Scientist: The target is a putative conserved bacteriophage protein from Weissella oryzae.

Target sequence: METIHTLTIPFSSYNGILEARQRALVLDNQHFSVGDVLILNPFDSVLDCYMNYDATDHTFHPGSKDKVLLASGIIVEVTNITATNLEETKLISIVPIKHFLRRHAILAQAENERTKELVH

Starting minibinder: MSIEAALIPKEEYERRGLAELLEPFPAADDELAFADEVEHRGKPYVAFYVVDEEGNFVPLTEEEVERLL

The predicted pose of the binder on its target:
Amino acid sequence: METIHTLTIPFSSYNGILEARQRALVLDNQHFSVGDVLILNPFDSVLDCYMNYDATDHTFHPGSKDKVLLASGIIVEVTNITATNLEETKLISIVPIKHFLRRHAILAQAENERTKELVH
Amino acid sequence: MSIEAALIPKEEYERRGLAELLEPFPAADDELAFADEVEHRGKPYVAFYVVDEEGNFVPLTEEEVERLL
Repeated sequence: METIHTLTIPFSSYNGILEARQRALVLDNQHFSVGDVLILNPFDSVLDCYMNYDATDHTFHPGSKDKVLLASGIIVEVTNITATNLEETKLISIVPIKHFLRRHAILAQAENERTKELVH
Repeated sequence: MSIEAALIPKEEYERRGLAELLEPFPAADDELAFADEVEHRGKPYVAFYVVDEEGNFVPLTEEEVERLL
């Protein structure tokens, strides 16, 4: 059982992580621990929308939050948490989780936890 | 008491001509340093890392970054 956080991040950061050009996130007031799992969903602040991956043309398009969570989330593990020279911020070091069975279990757990919060 | 990772505004990084440097670049004791662009509240910054013996990327403090540059 993993500790899982589902986050919305800027599309620029999402692309940086996806392309292995970015190895960390800068976040305010977070309650993460090393070893936690993050599911990262892309939001474009200029277009003011979530970005949904379309497998038919291999590009991203504006989309609804529900579609993004199913199609576009990057799954990463927190490896380090460091204070920064910016007030009340942390640099959250991350590594993509590539192991297929672990990724599948994480997605199943995240969906189950979401469903439990909606149902008594 | 905590080590504070340096976040350098990307505008400053570019103004200092650092964006033209090839990555990775030399760090102390034969280590190599990497630079990542990160974003906070819509503003871009650059963070710096070295790779430790276990393969982990370890962020650098402001003092450490200035010694590299």

Colleague: All structures and binding effects here are computed estimates, still awaiting experimental confirmation.

Scientist: In the first trial, should the binder mutations E39Q and N56R be considered a gain of binding?

Colleague: No, predicted binding is about neutral, so the starting design remains the reference. Binder E39 rests against target P10 and hydrogen-bonds to S12, whereas Q39 only grazes that area. Binder position 56 has no lasting target contact either way.

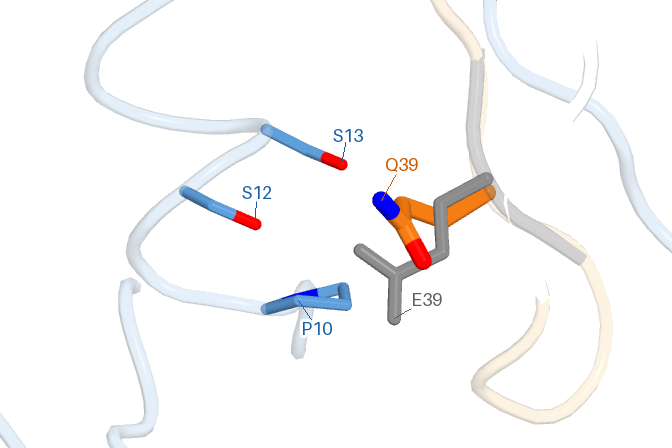
E39Q near target P10, S12 and S13, with the old side chain gray, the new one orange and target residues blue. In every panel, a dashed line is a polar contact in that particular model; the text counts only contacts that most of the models share.

Scientist: Do L7N, D36E and E39V leave binding unchanged?

Colleague: No, predicted binding drops sharply, and no reliable pose emerges. In the reference, binder L7 nestles against target V26, T84 and L86, while binder D36 forms a salt bridge with target R23. Making the leucine polar, lengthening the acid or removing position 39's hydrogen-bonding group could each contribute.

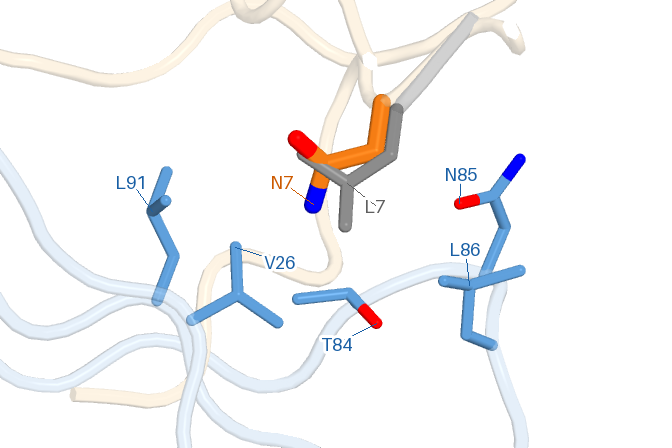
L7N overlaid on the reference pose, with target V26, T84, N85, L86 and L91.

Scientist: Say what I3K with L7N does to the interaction.

Colleague: It loosens the modelled interaction greatly. Binder N7 keeps the backbone hydrogen bond to target N85 and contact with L86, but loses V26 and T84. Binder position 3 stays marginal, so the likelier cause is a polar amide replacing leucine on a largely hydrophobic patch.

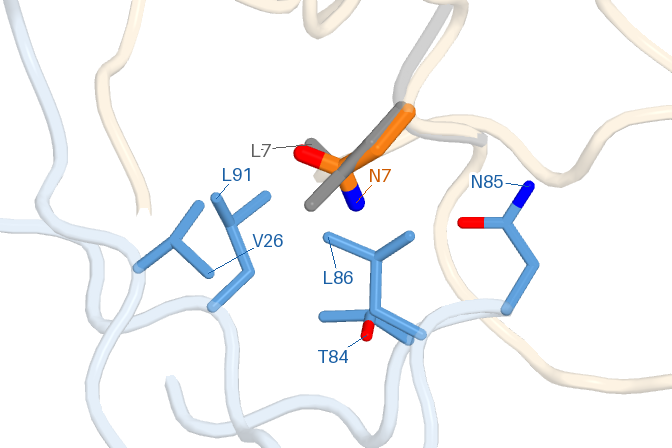
L7N beside target V26, T84, N85, L86 and L91.

Scientist: Sort I3R, E4V and A6H together into one of three bins: stronger binder, weaker binder or no change.

Colleague: A stronger binder by prediction, and the new reference. Binder V4 lies against target T84 and N85, where E4 met A83 and T84. Binder H6 adds a hydrogen bond to target N85 that alanine's side chain cannot make, while R3 remains peripheral. A better-fitting loop is plausible, but no single mutation can take the credit.

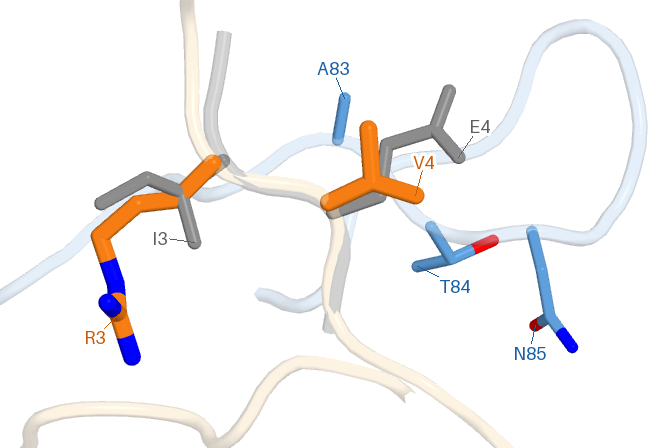
E4V and I3R with target A83, T84 and N85.

Scientist: Should A5M, A35D and E39R count as a gain-of-binding variant?

Colleague: No, it is predicted to lose heavily, with no dependable pose. Binder A5 makes backbone hydrogen bonds with target A83 and N85 and sits against T84 and L91, where methionine may be too bulky. The variant also reverses the charge at binder position 39 and adds one at the noncontacting position 35, so the cause is uncertain.

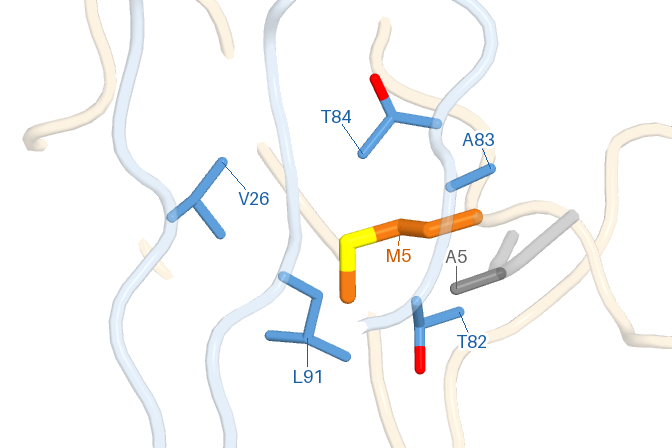
A5M among target V26, T82, A83, T84 and L91.

Scientist: Is binding unchanged by A5Q and F34D?

Colleague: No, computed binding goes far down. Yet binder Q5 keeps the backbone bonds, and D34 gains a salt bridge with target R23, which F34 only brushed. Binder P59 does lose target L91, but the contacts hardly explain so large a drop.

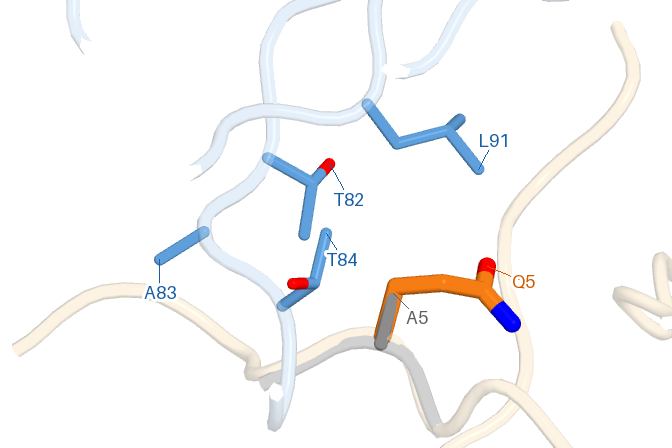
A5Q with target T82, A83, T84 and L91.

Scientist: What do E37G and Y45T do to the interaction?

Colleague: They loosen it in the prediction. Binder Y45 leans on target L86, and the shorter threonine loses that contact. Binder position 37 hardly meets the target either way, though glycine could destabilize its strand.

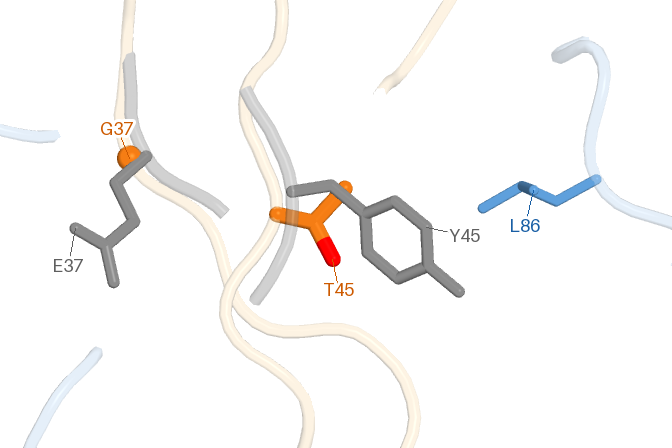
E37G and Y45T, shown with target L86.

Scientist: Which bin takes L22G with E37A: stronger, weaker or no change?

Colleague: Stronger, as modelled, and this becomes the reference. Binder position 22 has no stable target contact before or after, and position 37 still just skims target Q22. Binder F34 now settles against target R23, so the benefit may be indirect, perhaps through a freer loop.

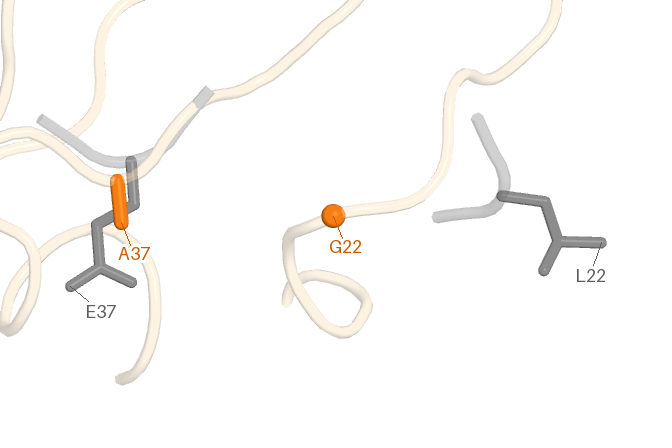
E37A and L22G, with no target residue close enough to draw.

Scientist: Do A37E, E39Q and R41D make a gain-of-binding variant?

Colleague: No, it loses predicted binding. Binder R41 forms a salt bridge with target D28, and aspartate removes it, putting a like charge in its place. Binder H40 also loses its hydrogen bond to target D28, and Q39 lacks the one to target S12. Charge mismatch is plausible, though restoring binder E37 may matter too.

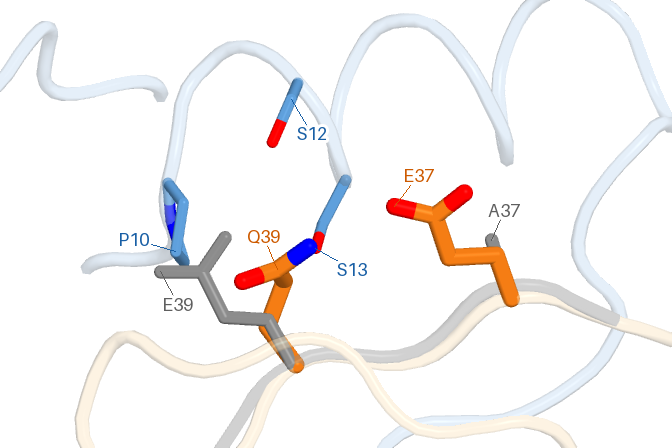
E39Q and A37E, shown with target P10, S12 and S13.

Scientist: Do L32I and A37E leave binding as it is?

Colleague: No, modelled binding goes down. Neither position really engages the target, but binder A5 slips off target T84 and L91, and binder A47 also loses L91. Both variants restoring binder E37 fare worse, which hints that alanine suits it better, although neither isolates that mutation.

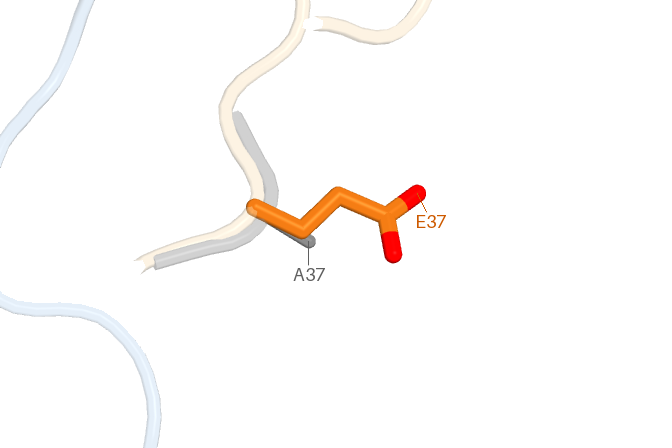
A37E, with no target residue near enough to show.

Scientist: Say what R3I and H6A do to the interaction.

Colleague: They are predicted to loosen it severely. Binder A6 loses histidine's hydrogen bond to target N85, while position 3 stays marginal. Binder V4 moves from target T84 and N85 to T82, and binder A5 loses its backbone bond with target A83. This suggests that the valine needs at least one of those neighbors to hold the loop in place.

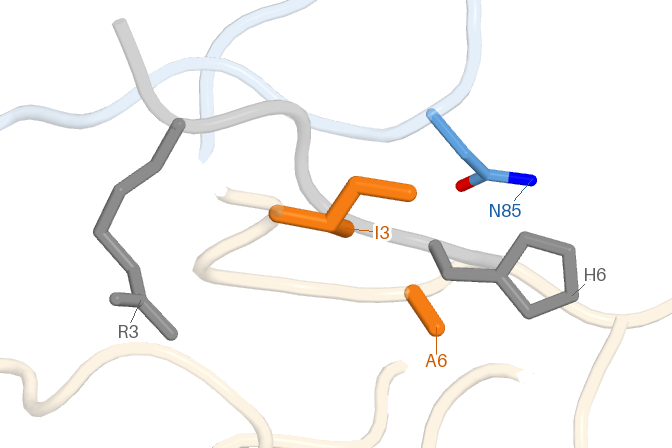
R3I and H6A near target N85, with the old binder overlaid on the new pose.

Scientist: Sort A37S with H40I: stronger, weaker or no change?

Colleague: A much weaker binder in the prediction. Binder H40 contacts target V26 and T89 and hydrogen-bonds to D28, whereas isoleucine keeps only V26. The site seems to favor a side chain that can both pack and donate a hydrogen bond. Binder S37 stays peripheral, but its share is unknown.

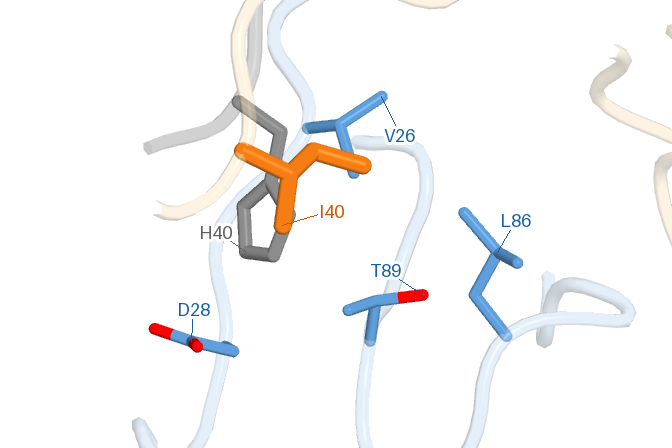
H40I with target V26, D28, L86 and T89.

Scientist: Should A5Q with Y49L be considered a gain of binding?

Colleague: No, the computed loss is large, and the pose shifts. In the reference, binder Y49 lies against target R23 and hydrogen-bonds to it, while leucine makes only glancing contact. Binder Q5 retains alanine's contacts, but neighboring V4 and H6 let go of target N85, perhaps because glutamine crowds the loop.

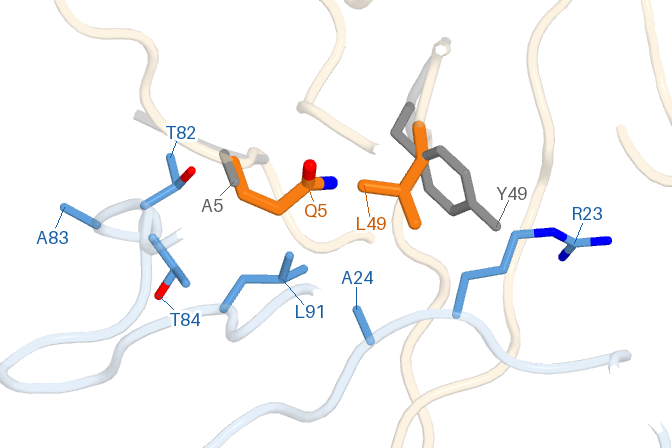
A5Q and Y49L with target R23, A24, T82, A83, T84 and L91.

Scientist: Do V38L and Y49R leave binding unchanged?

Colleague: No, predicted binding falls steeply as the binder repositions. Binder L38 adds target Q22 to valine's contact with V26. Binder R49 still touches target R23 but loses the hydrogen bond, and binder D36 loses its bond to that arginine's backbone. Either extra bulk at 38 or the meeting of two positive charges could be responsible.

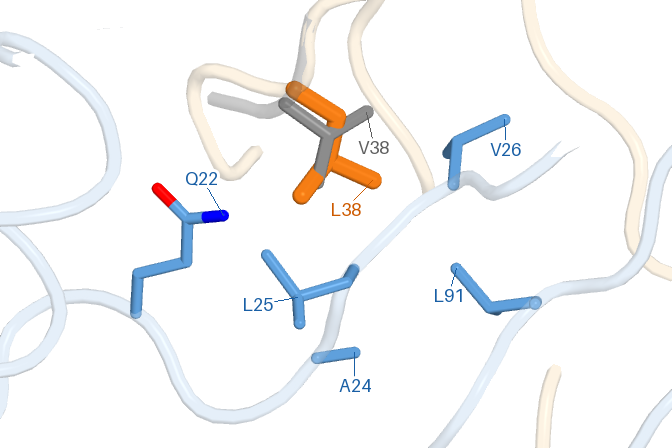
V38L with target Q22, A24, L25, V26 and L91.

Scientist: What does E39Q with Y49G do to the interaction?

Colleague: It tightens the modelled interaction and becomes the reference. Binder Q39 here keeps glutamate's contact with target P10 and hydrogen bond to S12. Binder G49 gives up target R23 entirely, so tyrosine's bond is evidently dispensable. Meanwhile, binder D36, V38 and N56 gain packing against target R23, Q22 and T79, respectively. Removing the ring may let the sheet settle closer, though the two mutations cannot be separated.

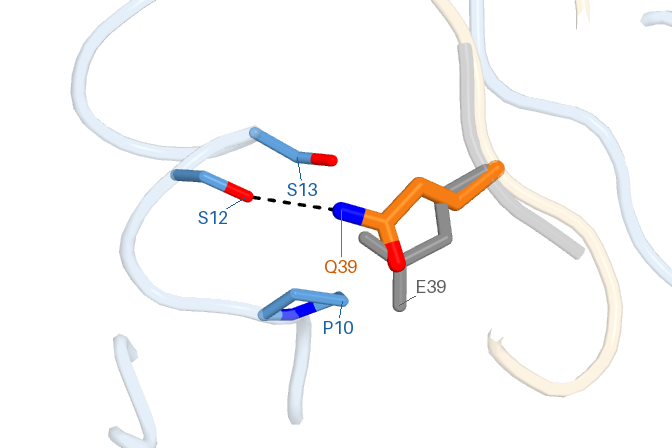
E39Q beside target P10, S12 and S13.

Scientist: Where do A5Q, F34E and Q39F fall: stronger, weaker or no change?

Colleague: Far weaker, by prediction. Binder F39 loses glutamine's hold on target P10 and S12, and E34 trades ring packing on target R23 for a salt bridge. Binder Q5 loses target T84, and H6 loses its bond to target N85. Again, a larger residue at 5 and an acid at 34 accompany a big drop.

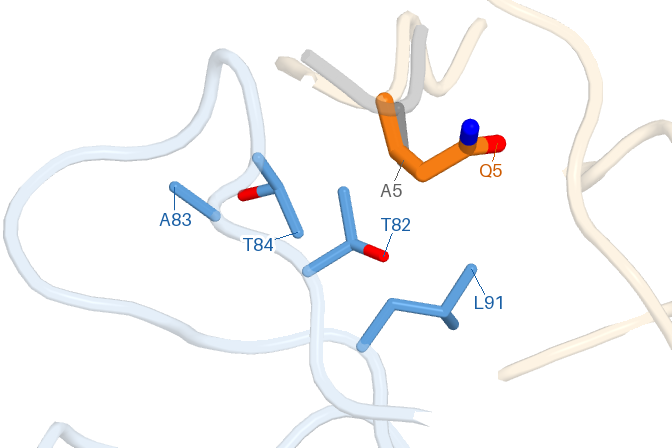
A5Q near target T82, A83, T84 and L91.

Scientist: Should V4L, F34Y and P59Y be considered a gain-of-binding variant?

Colleague: No, it loses predicted binding. Binder L4 trades target N85 for A83, and Y34 still rests on target R23. Binder Y59 keeps target L91 and gives up proline's contact with T82, reaching R23 and hydrogen-bonding to the backbone of A24. But binder A5, G22 and N56 all lose contacts, so the larger side chains may disturb the surrounding fit.

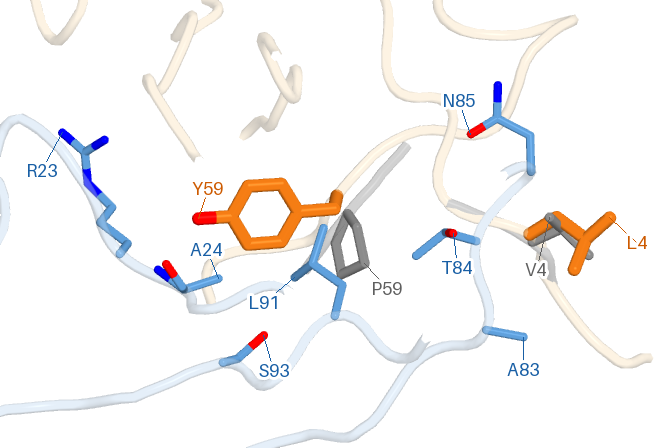
P59Y and V4L with target R23, A24, A83, T84, N85, L91 and S93.

Scientist: Which design is best overall?

Colleague: The one carrying I3R, E4V, A6H, L22G, E37A, E39Q and Y49G. It is predicted to bind far better than the start, with a confidently modelled interface.

Final sequence: MSRVAHLIPKEEYERRGLAELGEPFPAADDELAFADAVQHRGKPYVAFGVVDEEGNFVPLTEEEVERLL

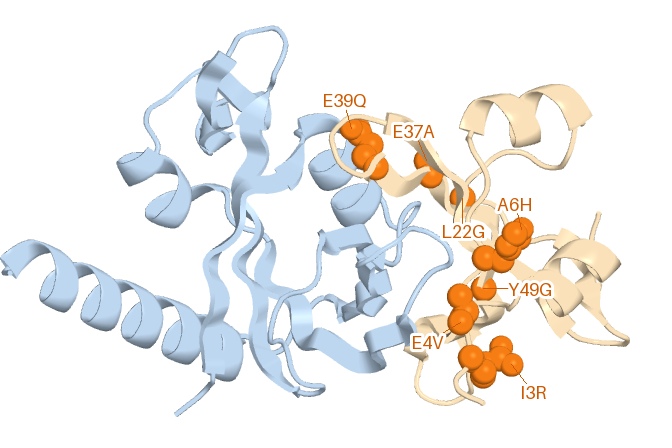
The final complex, with the target pale blue, the binder pale orange and side chains that differ from the start as orange spheres.

Scientist: What does this target want from a binder?

Colleague: The predictions favor a closely fitted binder loop along target residues 83 to 86, with compact V4, small A5 making backbone bonds, H6 hydrogen-bonding to target N85, and hydrophobic L7 against target V26 and L86.

On the binder's sheet, they favor aromatic F34 and acidic D36 at target R23, nonpolar V38 at target Q22 and V26, and a polar residue such as Q39 at target S12. Binder H40 and positively charged R41 complement target D28. Binder Y45 covers target L86, while F57 and P59 pack against target L91. Small residues appear to suit binder positions 22, 37 and 49.

The predictions disfavor bulk at binder position 5, asparagine at 7, acids at 34, 37 or 41, a purely hydrophobic residue at 39 or 40, and leucine or arginine at 49. Because every trial combines mutations, each of these preferences remains an inference.